The target is an MPN domain-containing protein from Chloroflexota, and the sequence used here may be one domain of it. The binder is an antibody Fv made of two chains, VH and VL, and each chain is numbered sequentially from its first residue.

Target sequence: MLKISKQVGDRLISHALEESPNECCGLLLGQAGNDYPEITEIREITNIVNSPTRYQMDPQEYVNAWQESERRSLDVIACYHSHTRGANRFSETDRRLALENGWIDFPFVLVVLHDKVNPKILAFNVDSSGKVEEITVELI

Starting binder: VH: EVQLQQSGAELVRPGASVKLSCTASGFTLSKRFMHWVKQRPEQGLEWIGRINPGSGYIRYAPKFQDKATITADTSSNTAYLQLSSLTSEDTAVYYCTRMPQTPYHKDDYWGQGTTLTVSS VL: DIQMTQTTSSLSASLGDRVTISCRASQDILMQLNWYQQKPDGTVKLLIYYAFLLYSGVPSRFSGSGSGTDYSLTISNLEQEDIATYFCQQGFSDHITFGGGTKVEIK

In silico complex, binder last:
Amino acid sequence: MLKISKQVGDRLISHALEESPNECCGLLLGQAGNDYPEITEIREITNIVNSPTRYQMDPQEYVNAWQESERRSLDVIACYHSHTRGANRFSETDRRLALENGWIDFPFVLVVLHDKVNPKILAFNVDSSGKVEEITVELI
Amino acid sequence: EVQLQQSGAELVRPGASVKLSCTASGFTLSKRFMHWVKQRPEQGLEWIGRINPGSGYIRYAPKFQDKATITADTSSNTAYLQLSSLTSEDTAVYYCTRMPQTPYHKDDYWGQGTTLTVSS
Amino acid sequence: DIQMTQTTSSLSASLGDRVTISCRASQDILMQLNWYQQKPDGTVKLLIYYAFLLYSGVPSRFSGSGSGTDYSLTISNLEQEDIATYFCQQGFSDHITFGGGTKVEIK
Repeated sequence: MLKISKQVGDRLISHALEESPNECCGLLLGQAGNDYPEITEIREITNIVNSPTRYQMDPQEYVNAWQESERRSLDVIACYHSHTRGANRFSETDRRLALENGWIDFPFVLVVLHDKVNPKILAFNVDSSGKVEEITVELI
Repeated sequence: EVQLQQSGAELVRPGASVKLSCTASGFTLSKRFMHWVKQRPEQGLEWIGRINPGSGYIRYAPKFQDKATITADTSSNTAYLQLSSLTSEDTAVYYCTRMPQTPYHKDDYWGQGTTLTVSS
Repeated sequence: DIQMTQTTSSLSASLGDRVTISCRASQDILMQLNWYQQKPDGTVKLLIYYAFLLYSGVPSRFSGSGSGTDYSLTISNLEQEDIATYFCQQGFSDHITFGGGTKVEIK
């Protein structure tokens, strides 16, 4: 289970809608040491690809966010991106890239805008063997 | 305490094969990549390849594709490097290591190295 | 494969000097660049990961910089214990590569 503050949940949806039809991306920060990780802050990161089907975080903004999290004693809990046209699920492409880049045992949050009236926030994990499991998201 | 303990030095003849071992303690081998690195005397570091012990998925550097075989035994928490058809060019120190993959997976563990000497 | 070039193979500097070591990648590696220190006894340790991030326990006199294809490691105040060979390593591709190394010696 992944706990996300309502403020962050609202900001995730707003960021995805603002960048639509391009994919958005960024990092989610909070406290990882609890029984259930709790996300309390968002770091929106520029998608340097400007694409409705791909994302690549600006590498300087990405590193700056990690440095800030250490300075403030926050944990980077998850990364996120949006799907503006695709399926309501973590894609085979998402899975392959996570494995190739070594992003395993680390939560991915997906903001799905297929229906912009009813956007969804989903979360997934990829383990070292390549197995994808959906993580329950609770807005608090 | 996290450690990678490598097998002892080897002295072998040209044309033989050798199998080097690397045993992990303080962490479970199956969860992360394990890498092998070669260093010839007074030379730089050369990446040989890596294994995902959980899936068995392996990558080799092109020059080691026909020289090296990387395996792992998760039950003994041990990774292996086998080198075949040894020549004097295989004389080197061989390291097993865990390297950073992402800022989240920032491992830095190196074995002490195994010296391999191939002499005619 | 991505080639990593450290054009300076060795350098000599005095204690207290500011030392800068350069590394060039054959293509953009999106700051996925690590710096390692190898002491004369063969011990290898990570100093910097993701071009800028200081590894835990590494002295603050070490810093990384760069983006795209050009990267640097800086030692702001050279100490005796910094006598070592320094390697850059890219983690961008599935085939990891190291630079040739830069040996730092005291004058």

The site combines two helices with nearby loops. One helix offers P59, Y62, V63, W66, Q67 and E70; the other ends near L99, E100 and N101 and leads into the loop G102 to F106. S128 and S129 lie on a further loop. In the starting model, VH P103 and its CDR-H3 neighbours rest against the target's aromatic residues, VH N52 and S55 reach the serines, and VL M31, Y50, F52 and L53 cover the V63 region. Every structure and outcome here is computed, not measured: the effect of each sequence change is inferred from a model's prediction of the interface. Each step starts from the best design so far, called the parent.

### Step 1: VH H105Y with VL M31Y

Now, when it comes to H105Y with M31Y, predicted binding to the target gets worse, and the parent stays. In the parent, VH H105 hydrogen-bonds to the backbone of target G102 and I104, while VL M31 lies against P59, Q60 and V63. The model places neither tyrosine reliably. One possible reason is size: a bulky ring may fit less easily than flexible methionine beside P59 and V63.

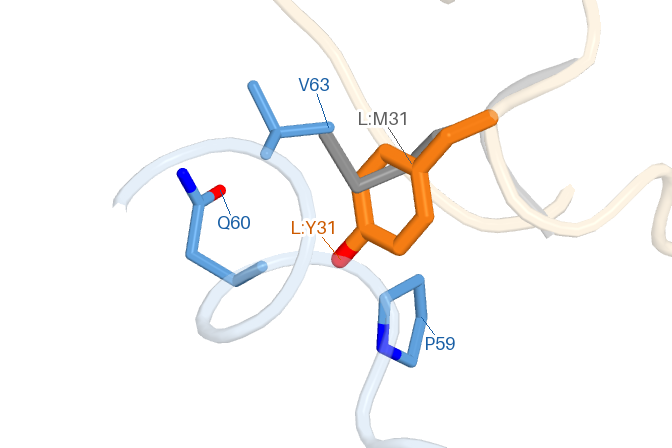
Close-up of VL M31Y laid onto the earlier design's pose, with the old side chain gray, the new one orange, and target residues P59, Q60 and V63 blue. Only one of the repeated predictions is pictured each time, with dashes for its possible hydrogen bonds; a bond that most other predictions lack is treated as absent in the text.

### Step 2: VH S30R with VL L30I

After S30R and L30I, the binder is predicted to show a loss in affinity relative to the parent, which is kept. VH S30 only grazes target S128, whereas VL L30 makes nonpolar contact with Q56 and P59. The new residues have no dependable modelled position. Isoleucine is as nonpolar as leucine, so the contacts do not explain the result.

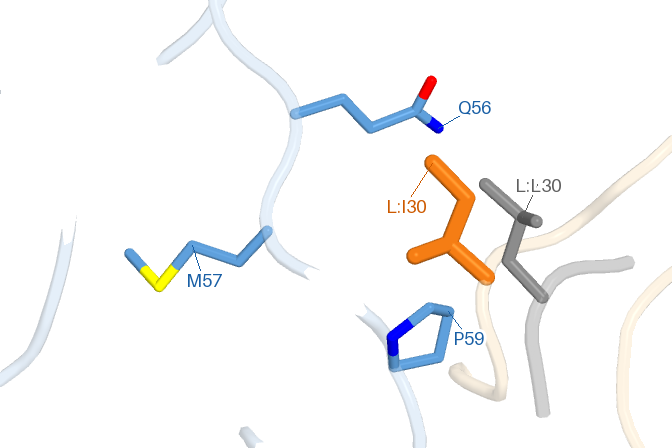
Close-up of VL L30I near target residues Q56, M57 and P59.

### Step 3: VL L30Y with VL Y49F

Summary for L30Y with Y49F: a predicted setback, with the parent unchanged. L30 again starts against target Q56 and P59, and Y49, a framework residue, sits at the edge of contact with E70. Neither replacement settles into a trustworthy pose. Tyrosine is larger and more polar than leucine, which may suit the small L30 contact poorly, but the paired mutation leaves the cause open.

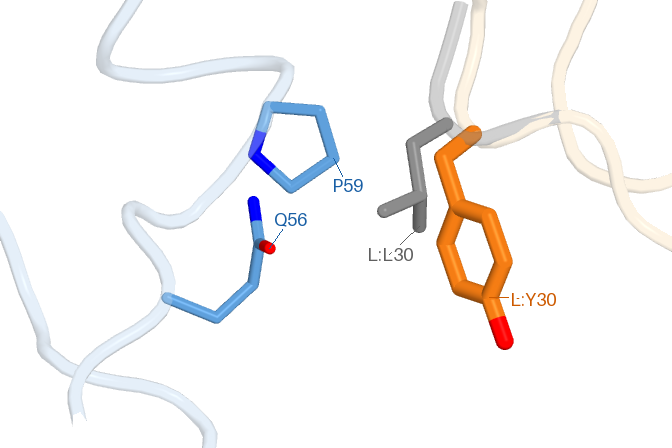
Close-up of VL L30Y laid onto the earlier design's pose, near target residues Q56 and P59.

### Step 4: VH F33E with VH T102W

Once F33E and T102W are introduced, the binder becomes a weaker binder by prediction, and the parent remains. F33 lightly touches target L99 and G102; T102 rests on W103. The positions of E33 and W102 are both uncertain in the model. A charged glutamate is probably a poor match for nonpolar L99, though the step cannot separate its effect from that of the much larger tryptophan.

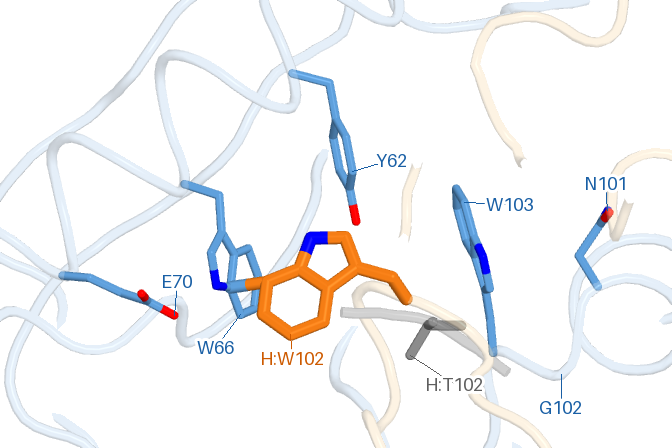
Close-up of VH T102W near target residues Y62, W66, E70, N101, G102 and W103.

### Step 5: VH K31M with VH P103F

Predicted interface quality for K31M with P103F against the target: likely worse than that of the parent, which carries on. K31 has slight contact with target I104 and S128. P103 is more central, lying against Y62, W66 and W103. The model gives no reliable placement for either new side chain. Phenylalanine is aromatic like its surroundings, but its extra bulk may be hard to seat where compact proline fits.

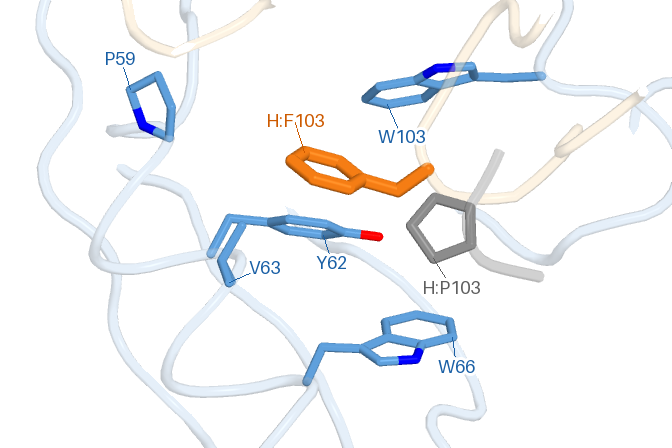
Close-up of VH P103F near target residues P59, Y62, V63, W66 and W103.

### Step 6: VH N52S with VL Y50D

Now, when it comes to N52S with Y50D, binding to the target is expected to get worse, so the parent holds. The N52 side chain hydrogen-bonds to the backbone of target S128, and Y50 covers Y62 and V63. The replacements cannot be placed with confidence. Aspartate brings a negative charge and no aromatic surface, a likely mismatch for Y62 and V63.

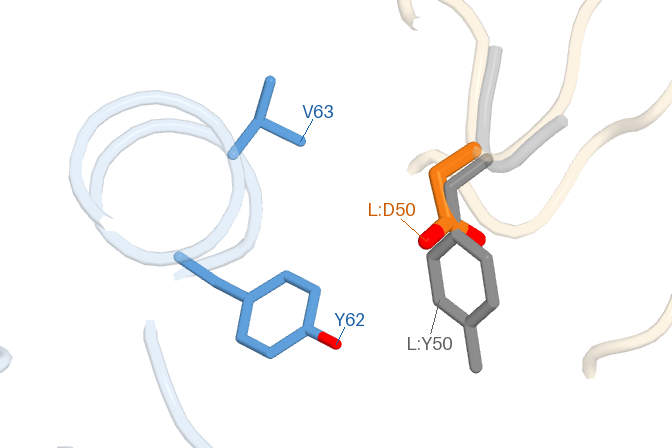
Close-up of VL Y50D near target residues Y62 and V63.

### Step 7: VL Q32K with VL L53M

After Q32K and L53M, the binder is predicted to show a large gain in affinity over the parent, and this design becomes the new parent. Position 32 has no lasting target contact before or after. At position 53, leucine touches target V63 and Q67, while methionine touches W66 and Q67. Methionine's longer, flexible side chain may suit the broad face of W66, though the two mutations are not tested apart. Elsewhere, a hydrogen bond to the backbone of G102 passes from VH H105 to VH Q101.

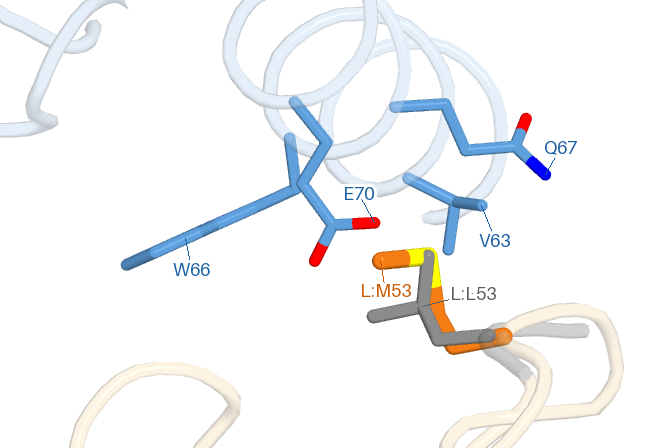
Close-up of VL L53M near target residues V63, W66, Q67 and E70.

### Step 8: VH T102G with VH H105P

Summary for T102G with H105P: a large predicted setback, and the parent stays. T102 gives up its contact with target W103, and G102 instead forms a backbone-to-backbone hydrogen bond with N101. H105 loses its side-chain hydrogen bond to the backbone of I104, and P105 finds no stable partner. VH P103 also leaves Y62 and W66 for F106. Proline's side chain cannot replace histidine's hydrogen bond, which may contribute to the loss.

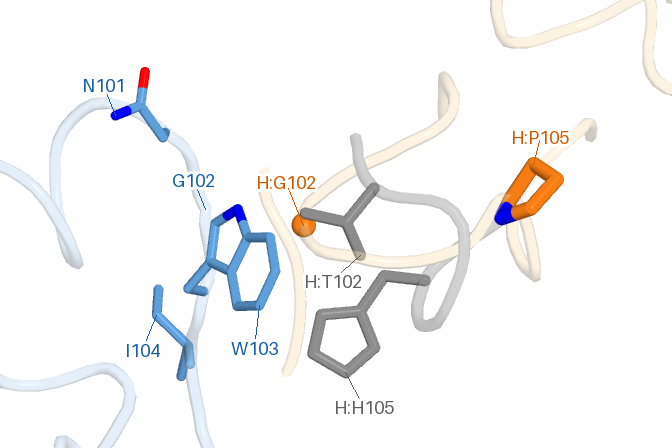
Close-up of VH T102G and H105P near target residues N101, G102, W103 and I104.

### Step 9: VH F33Y with VH N52L

Once F33Y and N52L are introduced, the binder becomes a tighter binder by prediction, and it is the new parent. Y33 keeps the contact with target G102 and adds a side-chain hydrogen bond to the backbone of L99. N52 merely brushes L99 and S128, while L52 settles against I104. The likely benefit is complementary chemistry: a hydroxyl for a polar backbone, a nonpolar side chain for isoleucine. How much each contributes is unknown.

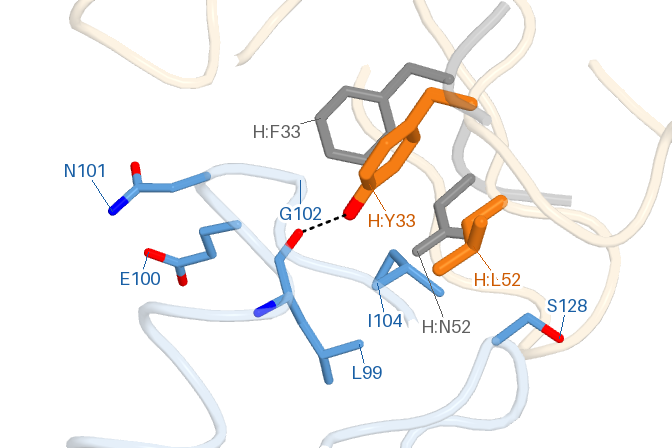
Close-up of VH F33Y and N52L near target residues L99, E100, N101, G102, I104 and S128.

### Step 10: VH L52I with VL L30S

Predicted interface quality for L52I with L30S against the target: likely far worse than that of the parent, which is retained. I52 still meets target I104 and adds S128. S30 keeps P59 and exchanges nonpolar contact with Q56 for a hydrogen bond. These local changes do not account for the large drop. Elsewhere, VH S55 loses its contacts with S128 and S129, and VH R59 loses its salt bridge with E100, which may matter more.

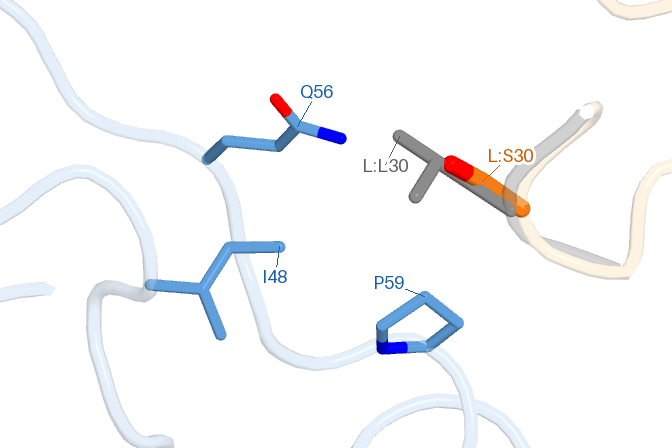
Close-up of VL L30S near target residues I48, Q56 and P59.

### Step 11: VH S55T with VH T102V

Now, when it comes to S55T with T102V, predicted binding to the target gets much worse, and the parent remains. T55 still touches target S129 and adds L99 and G130, but the backbone-to-backbone hydrogen bond with S128 disappears. V102 gains contact with Y62 and W66 beside W103. More contact therefore does not mean a better prediction here. Threonine's added bulk may disturb the close backbone pairing at S128.

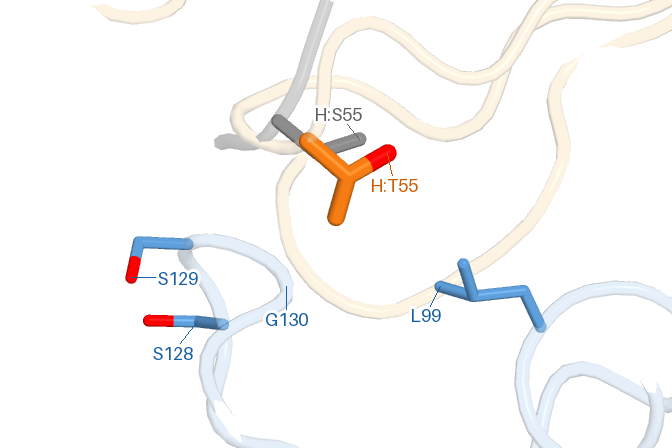
Close-up of VH S55T near target residues L99, S128, S129 and G130.

### Step 12: VH P103M with VH H105Y

After P103M and H105Y, the binder is expected to show parity in affinity with the parent, which is not replaced. M103 keeps target Y62 and W66, gaining V63 but losing W103. Y105 keeps its side-chain hydrogen bond to the backbone of I104 but loses the one to G102. A salt bridge from VH K106 to E70 vanishes as another forms from VH K31 to D105. The gains and losses may roughly cancel.

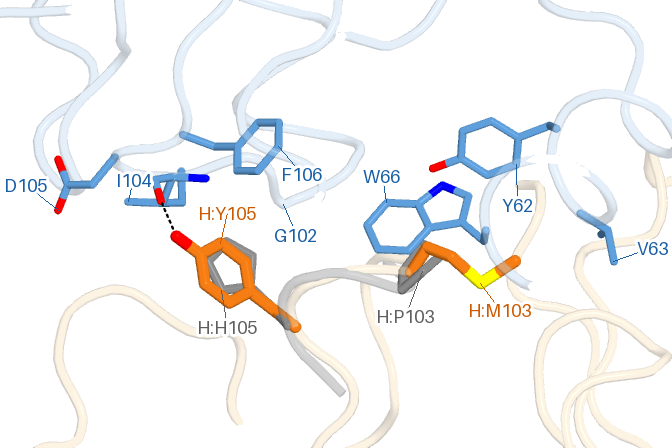
Close-up of VH P103M and H105Y near target residues Y62, V63, W66, G102, I104, D105 and F106.

### Step 13: VH T102G with VL D94L

Summary for T102G with D94L: a predicted improvement, and the design becomes the new parent. G102 again trades contact with target W103 for a backbone-to-backbone hydrogen bond with N101. D94 places a negative charge close to E100, also negative; L94 rests against E100 without that charge. Relief of this repulsion is a plausible reason, though T102G changes at the same time. VH Y104 also gains a side-chain hydrogen bond to the backbone of I104.

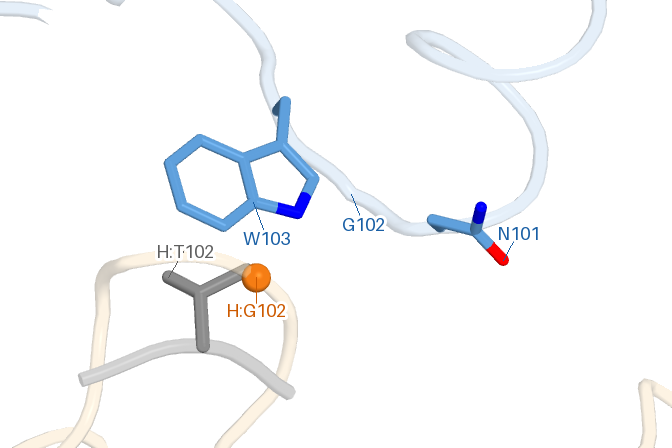
Close-up of VH T102G near target residues N101, G102 and W103.

### Step 14: VH G54A with VH H105P

Once G54A and H105P are introduced, the binder becomes a weaker binder by prediction, and the parent stays. A54 gains contact with target S128. In this parent H105 hydrogen-bonds to Y62 and lies against Y62 and W66; P105 retains only W66. VH S55 also loses its backbone pairing with S128, and VH Q101 its hydrogen bond to the backbone of E100. The missing polar contacts may outweigh the small gain at A54.

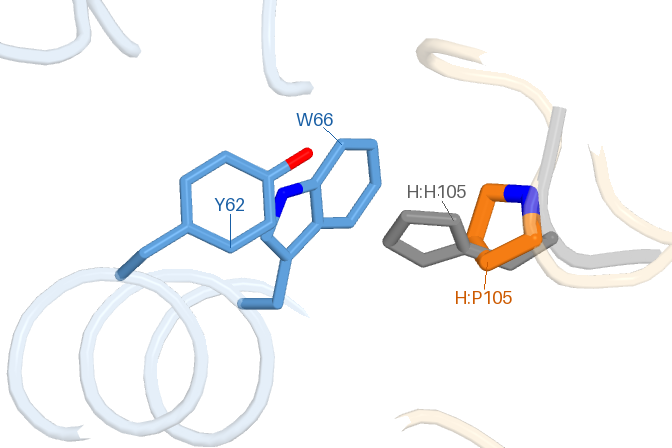
Close-up of VH H105P, from the step with G54A, near target residues Y62 and W66.

### Step 15: VH H105P with VL F52E

Predicted interface quality for H105P with F52E against the target: likely equal to that of the parent, which is kept. P105 loses H105's contacts with target Y62 and W66. F52 scarcely meets Q60 and V63, whereas E52 hydrogen-bonds to Q60. VH S55 loses its contacts with S128 and S129. The new polar contact at Q60 may offset some of these losses.

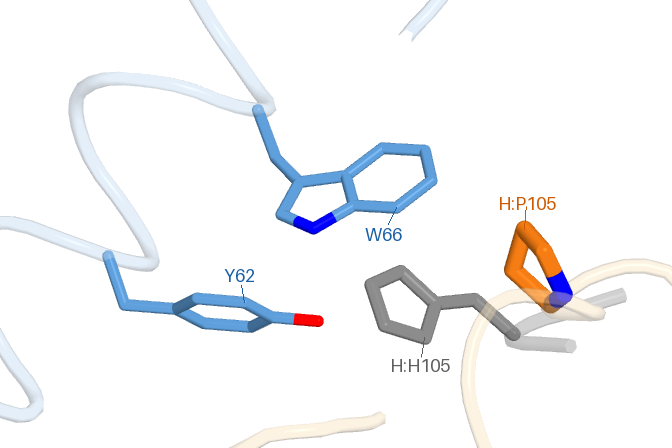
Close-up of VH H105P, from the step with F52E, near target residues Y62 and W66.

### Step 16: VH L29I with VH H105P

Now, when it comes to L29I with H105P, binding to the target is predicted to get much worse, so the parent holds. Position 29 has no persistent target contact with either residue. P105 keeps W66 but loses Y62, while VH Y33 leaves I104 and VH S55 loses its backbone pairing with S128. Similar losses accompany the neutral prediction in step 15, so the contacts do not explain the size of this drop.

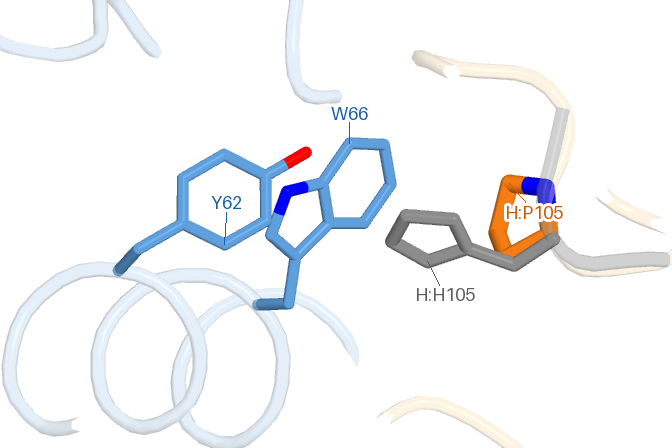
Close-up of VH H105P, from the step with L29I, near target residues Y62 and W66.

### Step 17: VH S30R with VH Y33P

After S30R and Y33P, the binder is predicted to show a large loss in affinity relative to the parent, which stands. R30 preserves the hydrogen bond that the backbone of S30 makes to target S128. Y33 gives up far more: its side-chain hydrogen bond to the backbone of L99 and its contacts with L99 and I104 all vanish, and P33 replaces none of them. Proline lacks both the hydroxyl and the aromatic ring, a likely contributor.

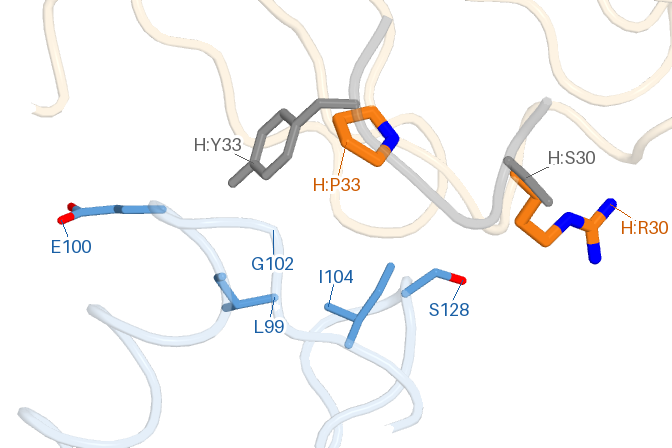
Close-up of VH Y33P and S30R near target residues L99, E100, G102, I104 and S128.

### The design that remains

The overall best is the design from step 13, carrying VH F33Y, N52L and T102G with VL Q32K, L53M and D94L. It is predicted to be far better than the start, with a confidently modelled interface.

Final binder: VH: EVQLQQSGAELVRPGASVKLSCTASGFTLSKRYMHWVKQRPEQGLEWIGRILPGSGYIRYAPKFQDKATITADTSSNTAYLQLSSLTSEDTAVYYCTRMPQGPYHKDDYWGQGTTLTVSS VL: DIQMTQTTSSLSASLGDRVTISCRASQDILMKLNWYQQKPDGTVKLLIYYAFMLYSGVPSRFSGSGSGTDYSLTISNLEQEDIATYFCQQGFSLHITFGGGTKVEIK

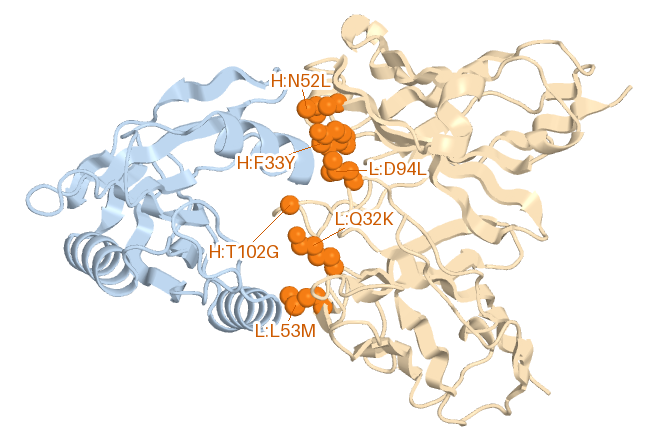
The whole final complex, with the target pale blue, the binder pale orange, and side chains that differ from the start shown as orange spheres.

### What this target wants from a binder

The predictions favor a VH that pairs polar groups with exposed backbone and nonpolar groups with I104. At position 33, tyrosine fits this pattern, while glutamate and proline appear only in steps that lose. At 52, leucine appears in a gain; serine and isoleucine appear in losses. S55 is best left alone, since its small side chain accompanies close pairing at S128. Glycine at 102 appears in both a gain and a large loss, so its value depends on its company or remains uncertain; tryptophan and valine fare poorly there. P103 suits the aromatic patch, with methionine a possible alternative. H105 offers useful polar contact, yet proline and tyrosine there each have one neutral result, so it is not strictly required.

On VL, the predictions favor nonpolar L30 and M31 near P59, aromatic Y50 over Y62 and V63, and flexible M53 by W66 and Q67. Near E100, an uncharged residue such as L94 looks preferable to an acidic one. The things to avoid are negative charge beside E100, bulk in tight spots, and changes that cost the backbone pairing at S128. Because every step joins two mutations, these remain working preferences, not isolated effects.